# Substitutions in a minibinder against an Aeromonas PD-(D/E)XK nuclease superfamily protein

The target was a PD-(D/E)XK nuclease superfamily protein from Aeromonas.

Target sequence: MYGLKAISAFVINHPIYGLTRIEPHQQQVSGSVDRKFPFFLQSAYKAPEPNVIILIEGQGHKKAAFEWLKTESAKCTTKNIKCFDLADFTLWI

Starting binder sequence: MVEEEEDEEDLRRRSEALIDLAQALRKVRRRIERLKASGGDGEEIEELEKMYERLKKALWEFMEEFEERERRRRRQ

All structures and effects described here are predictions from a model, and none was checked by experiment.

Trial 1. L11M/I19M/M63A/E67K caused a large decrease in predicted affinity. In the binder's first helix, L11 had rested against target F10 and V11, and I19 against target I12 and I93. In its second helix, M63 had covered target F10, P24 and L55, while E67 only grazed the target. Alanine may have left that nonpolar patch uncovered, but the variant could not be placed reliably, so the cause remained uncertain.

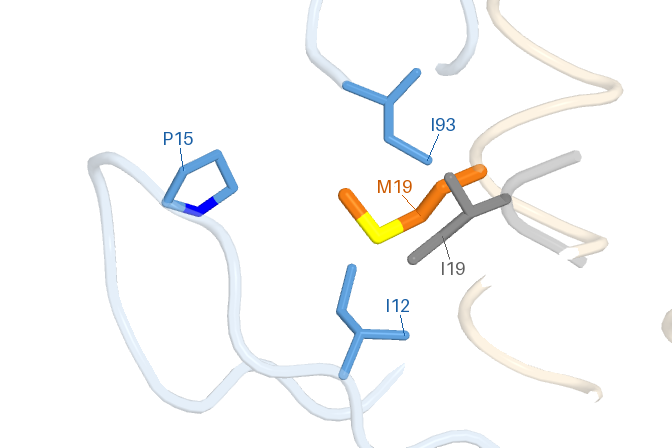
I19M near target I12, P15 and I93, with the old side chain gray, the new one orange and target residues blue. In every panel, a dashed line is a polar contact in that particular model; a bond that most other predictions lack is treated as absent in the text.

Trial 2. L11Y/A22Y/W60H was computed to be strongly unfavorable against the starting design. Binder A22 had sat against target I93, where tyrosine may not have fitted. Binder W60 had spanned target strand residues P24, H25, Q26, L55 and E57, and histidine offers less nonpolar surface. No dependable complex was obtained to test either inference.

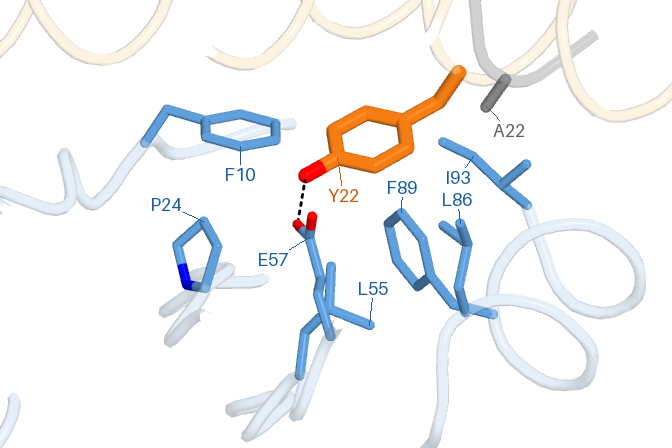
A22Y with target F10, L86, F89 and I93.

Trial 3. L18Q/R29L made binding much less likely, by the model. Binder L18 had lain against target F10 and I22, and R29 against target A87. A polar amide probably suited the greasy site at 18 poorly, although the variant's position was unresolved and R29L may have contributed.

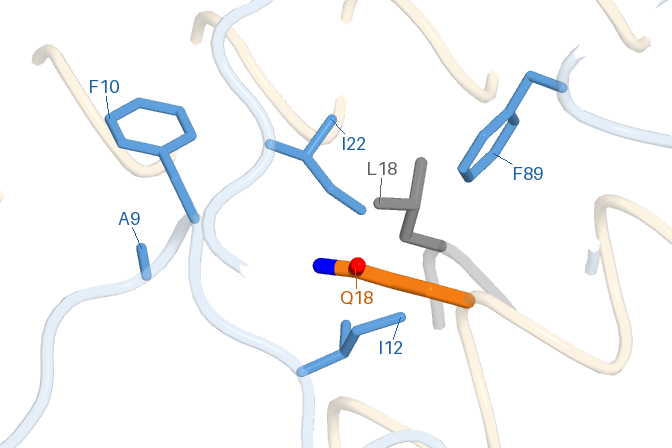
L18Q with target F10, I12, I22 and F89.

Trial 4. The predicted effect of A22E/L25T/F66Y/E70M was strongly negative, and no trustworthy binding mode emerged. Binder A22, L25 and F66 had met target I93, T90 and F10, respectively, whereas E70 was peripheral. Added charge or polarity at those close contacts may have been costly, since polar groups must shed water to be buried.

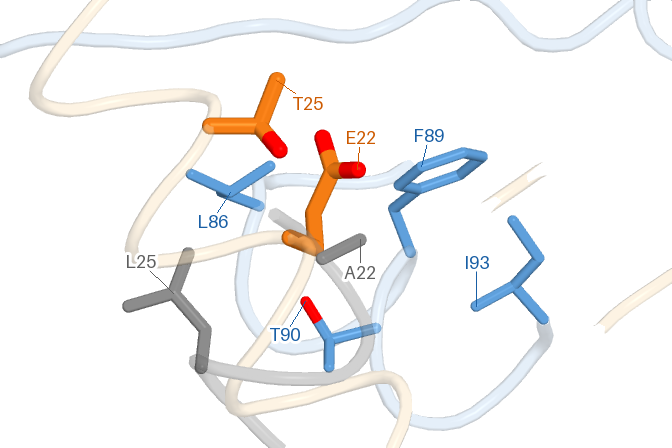
A22E/L25T with target L86, F89, T90 and I93.

Trial 5. Predicted affinity fell sharply with L11M/A22K/F66Q. Binder L11 and F66 had both contacted target F10. Glutamine removed an aromatic partner of that ring, and lysine put a long, charged chain where alanine had met target I93. Either could explain the result, but the new arrangement was too uncertain to tell.

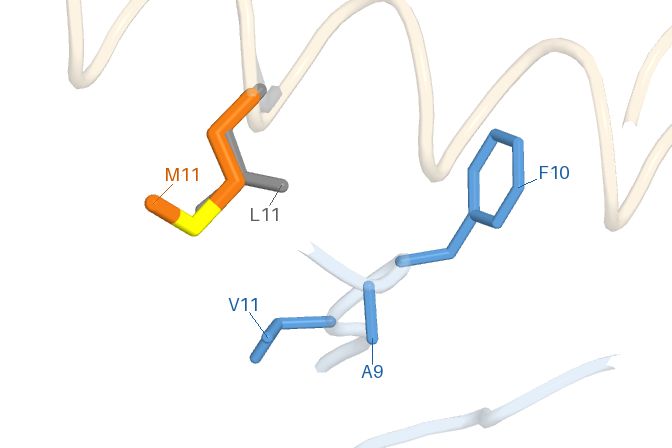
L11M with target A9, F10 and V11, the variant laid onto the earlier design's pose.

Trial 6. R14F/A22F/E70H/R74H was also highly unfavorable in the model, which found no reliable placement. Binder R14 had leaned on target F10, and R74 on target K5. Because phenylalanine is nonpolar, any problem at binder position 22 was more plausibly one of size than of polarity.

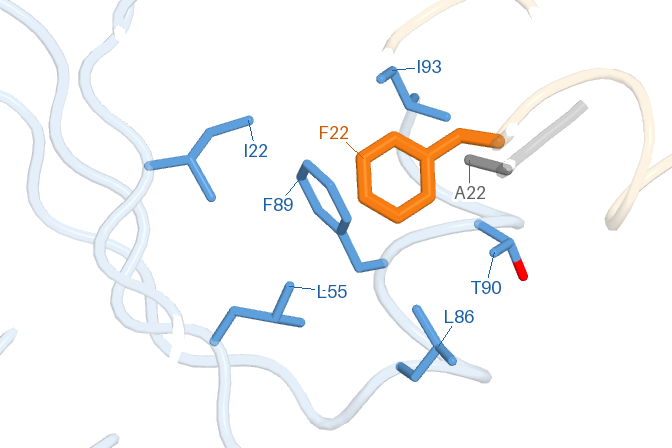
A22F with target L86, F89, T90 and I93.

Trial 7. R14I/L18A/R26K had a large negative predicted effect. Binder R14 and L18 had flanked target F10, and R26 had hydrogen-bonded to the backbone of target T90. Alanine may have left a gap, and lysine keeps arginine's charge without its hydrogen-bonding geometry. The complex was too poorly defined to confirm either loss.

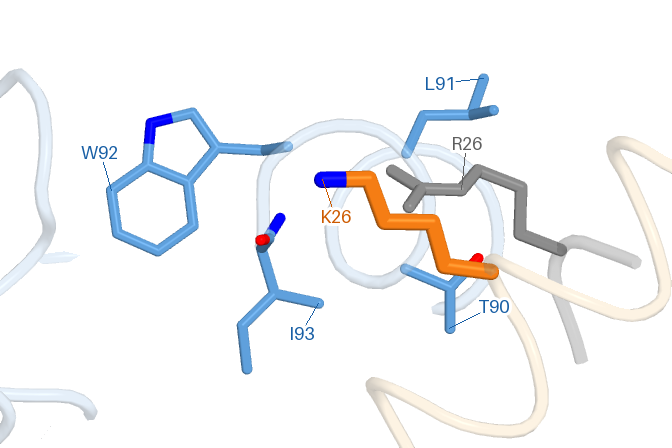
R26K with target T90, L91, W92 and I93.

Trial 8. E3P/L11Y/W60F/E67M increased predicted affinity and became the working design. Binder E67 had only skirted target I7 and P24, whereas M67 lay against target A9, F10 and P24, a nonpolar surface that likely suited methionine better. Binder Y11 kept target V11 and exchanged F10 for L19, while F60 retained tryptophan's partners except target H25. Binder P3 made no lasting contact, and A22 gained target T90. No substitution was isolated, but L11Y was evidently tolerable despite its presence in trial 2.

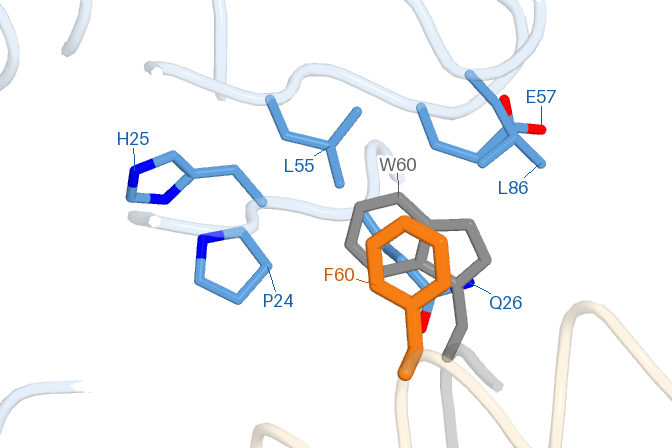
W60F with target P24, H25, Q26, L55 and E57.

Trial 9. L25I/F60H was computed to be unfavorable relative to the new working design. Binder I25 kept target T90 but lost L86. Binder H60 hydrogen-bonded to target E57 but gave up phenylalanine's contacts with target P24, Q26 and L55. The binder shifted, and its R14 left target F10 and V11. The added hydrogen bonding apparently did not repay the lost packing.

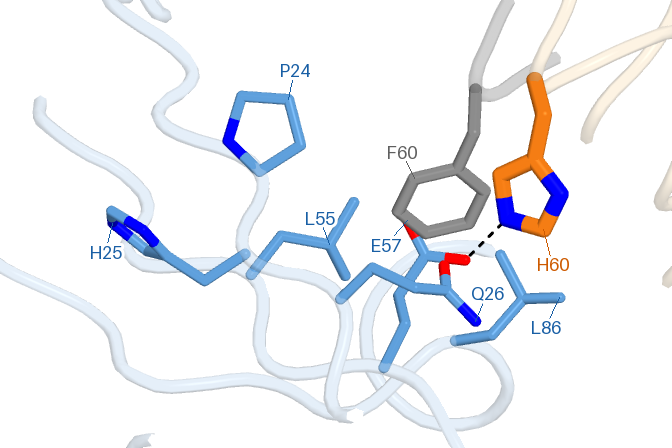
F60H with target P24, Q26, L55 and E57.

Trial 10. With D10E/R14Y/M67N/R74V, predicted affinity decreased greatly. Binder R14 had contacted target F10 and hydrogen-bonded to the V11 backbone, and Y14 did neither. The shorter, polar N67 kept target A9 and F10 but lost P24. Binder V74 lost arginine's contact with target I7, and position 10 stayed out of the interface. The losses around the target's F10 strand were a plausible cause.

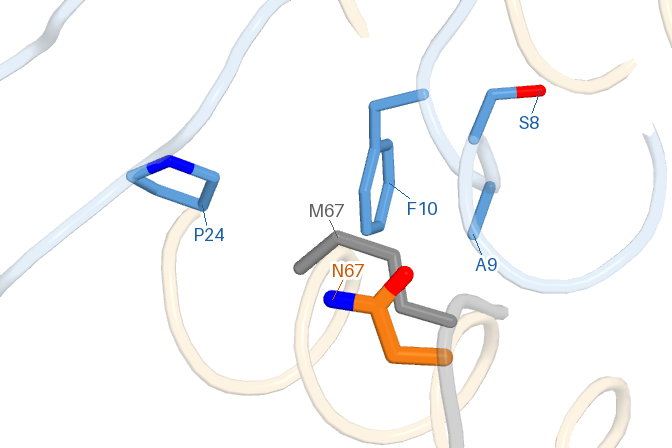
M67N with target S8, A9, F10 and P24.

Trial 11. L18F/A22I/L25Y/R26M was far less likely to bind, by the model, and could not be positioned with certainty. Binder L18, A22 and L25 had fitted against target residues that included L86, F89, T90 and I93. Enlarging them together may have crowded that face, and methionine could not reproduce the arginine side chain's hydrogen bonding.

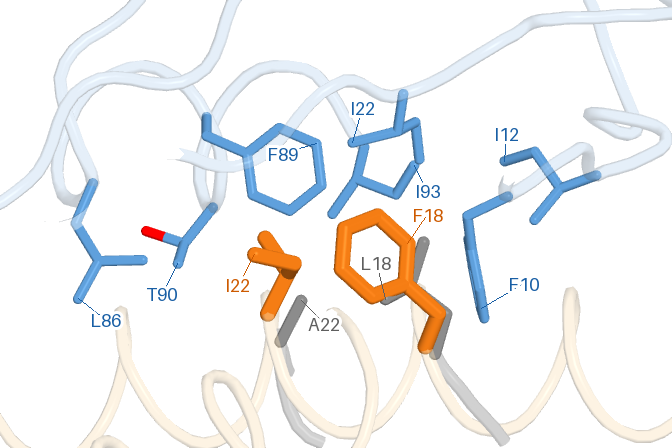
L18F/A22I with target F10, F89, T90 and I93, the variant laid onto the earlier design's pose.

Trial 12. The predicted effect of V2N/Y11D/K56L/L59I was negative. Binder D11 lost tyrosine's contacts with target V11 and L19, and L56 kept target L86 but lost the salt bridge to target E57. Binder I59 remained marginal and N2 made no contact. Binder R29 also let go of target A87 and T90. These losses seemingly outweighed new packing by binder F60 and M63.

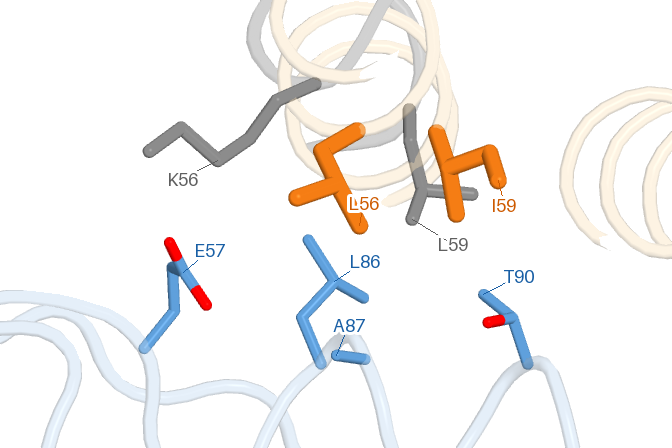
K56L/L59I with target E57, L86, A87 and T90.

Trial 13. D7I/L25F/F60L lowered predicted affinity steeply and left the binding mode undetermined. Binder D7 had made no persistent contact. Phenylalanine may have been too bulky where L25 had met target L86 and T90, and leucine at 60 lacked the flat ring that had spread over the target's strands.

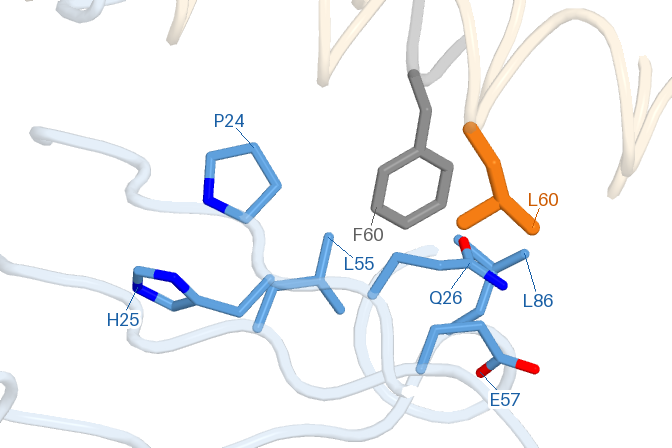
F60L with target P24, Q26, L55 and E57.

Trial 14. E4P/R14N/R74A was computed to be favorable and was carried forward as the working design. Binder N14 preserved arginine's contact with target F10 and hydrogen bond to the V11 backbone, and added target I12. Binder Y11 also gained target I12, while L18 lost it. A compact amide may have made the backbone bond at less cost than a flexible arginine. Neither P4 nor A74 held the target, suggesting that R74's contact with target I7 was dispensable.

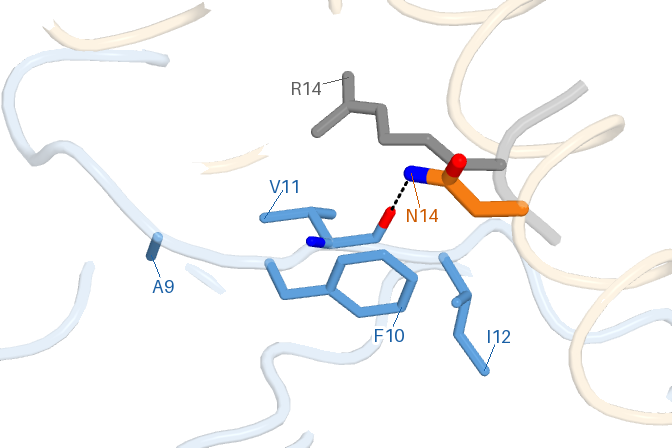
R14N with target A9, F10, V11 and I12.

Trial 15. Y11F/S15N/L59A/R71H had a strongly negative predicted effect. Binder F11 kept only target V11, losing I12, N13 and L19. Binder S15 had hydrogen-bonded to the backbone of target N13, but N15 bonded to that of V11 instead, and binder N14 lost its contacts as the binder moved. Asparagine at 15 may therefore have pulled the helix out of register. Binder A59 lost a faint contact with target L86, and H71 only brushed target S8.

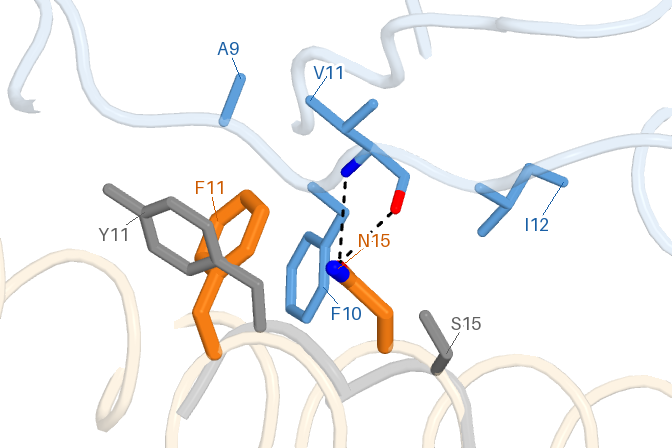
Y11F/S15N with target F10, V11 and I12, the old binder laid onto the new pose.

Trial 16. Predicted affinity increased with S15T/I19M, and this variant became the working design. Binder T15 kept serine's hydrogen bond to the backbone of target N13. Binder M19 retained isoleucine's contact with target P15 and also reached I93, although N14 lost target I12. Methionine's length and threonine's extra methyl group could each have helped, and they were not tested separately.

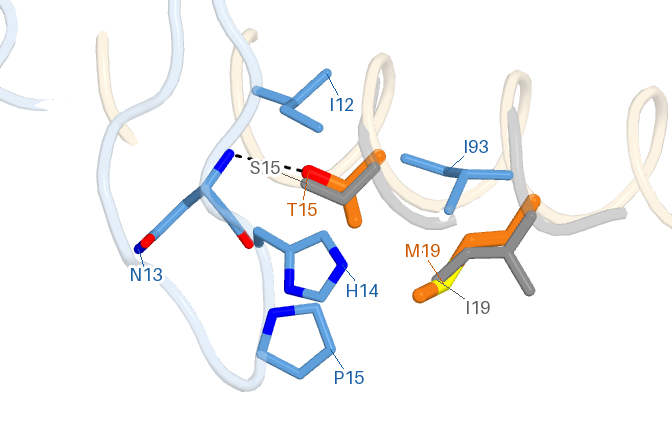
S15T/I19M with target N13, P15 and I93.

Trial 17. V28T/E49K left predicted affinity essentially unchanged and was not retained. Neither binder position engaged the target before or after, which probably explained why even a charge reversal was tolerated.

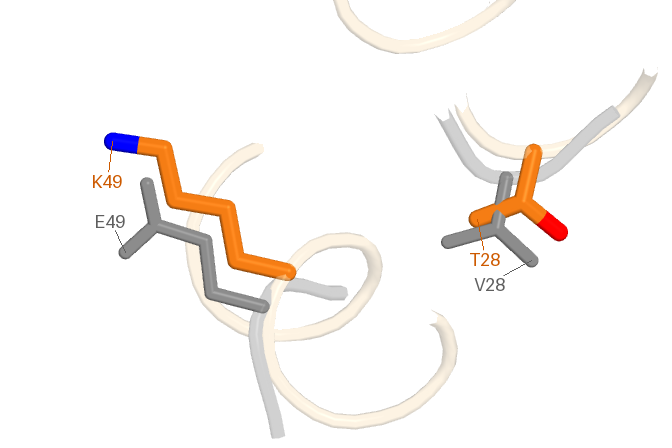
V28T/E49K, with no target residue close enough to be drawn.

Trial 18. Y11L/K36E/G40E/E64A was computed to be about neutral, so the working design stood. Binder L11 covered target V11, I12 and L19, as tyrosine had, and added N13, suggesting that a ring was not required there. The other substituted positions made no contacts. New packing by binder T15 and L18 may have offset the hydrogen bonds lost by N14 and R29.

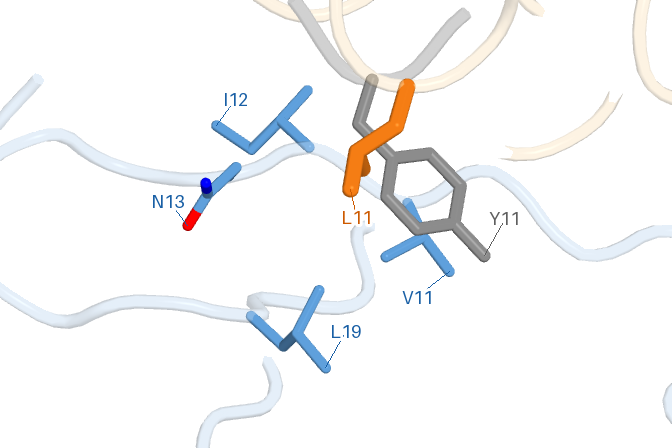
Y11L with target V11, I12, N13 and L19.

Trial 19. V2L/R13E/E46A made no appreciable difference to predicted binding and was not adopted. The old and new binder side chains alike lacked stable contact with the target.

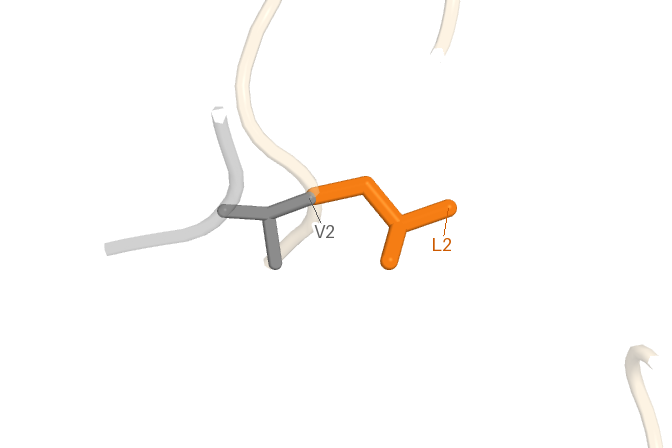
V2L, with no target residue near enough to be drawn.

The best design came from trial 16 and carried E3P/E4P/L11Y/R14N/S15T/I19M/W60F/E67M/R74A. Its predicted affinity was much higher than that of the start, and its interface was modelled with confidence.

Final binder sequence: MVPPEEDEEDYRRNTEALMDLAQALRKVRRRIERLKASGGDGEEIEELEKMYERLKKALFEFMEEFMERERRRARQ

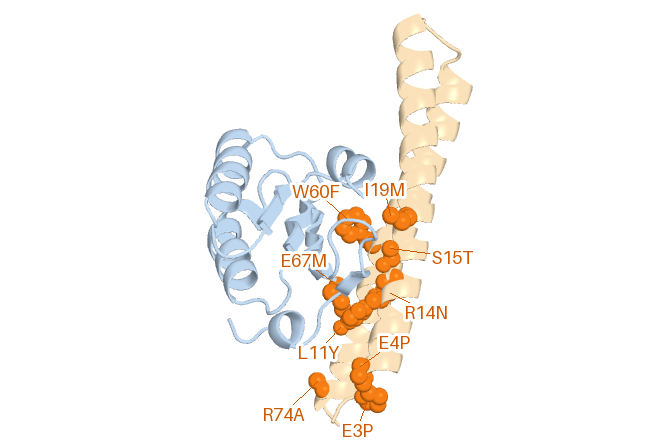
The whole final complex, with the target pale blue, the binder pale orange and side chains that differ from the start as orange spheres.

The predictions favored nonpolar cover of target F10 and its neighbors by binder L18, F62, M63, F66 and M67, and a phenylalanine at binder 60 across target P24, Q26, L55 and E57. Along the target's V11–N13 strand, they favored tyrosine or leucine at binder 11 and compact backbone hydrogen-bonding partners, N14 and T15. Near the target's C-terminus, they favored binder M19 against P15 and I93, with a small A22 and a leucine at 25 against T90. Binder R26 and R29 supplied hydrogen bonds to target T90, and K56 a salt bridge to target E57.

The predictions argued against anything larger than alanine at binder 22, replacement of L18 or L25, histidine or leucine at 60, bulky hydrophobic residues at 14, aspartate at 11 and asparagine at 15. Each was tried only alongside other substitutions, so these cautions are inferences. Changes confined to positions away from the interface brought no predicted gain.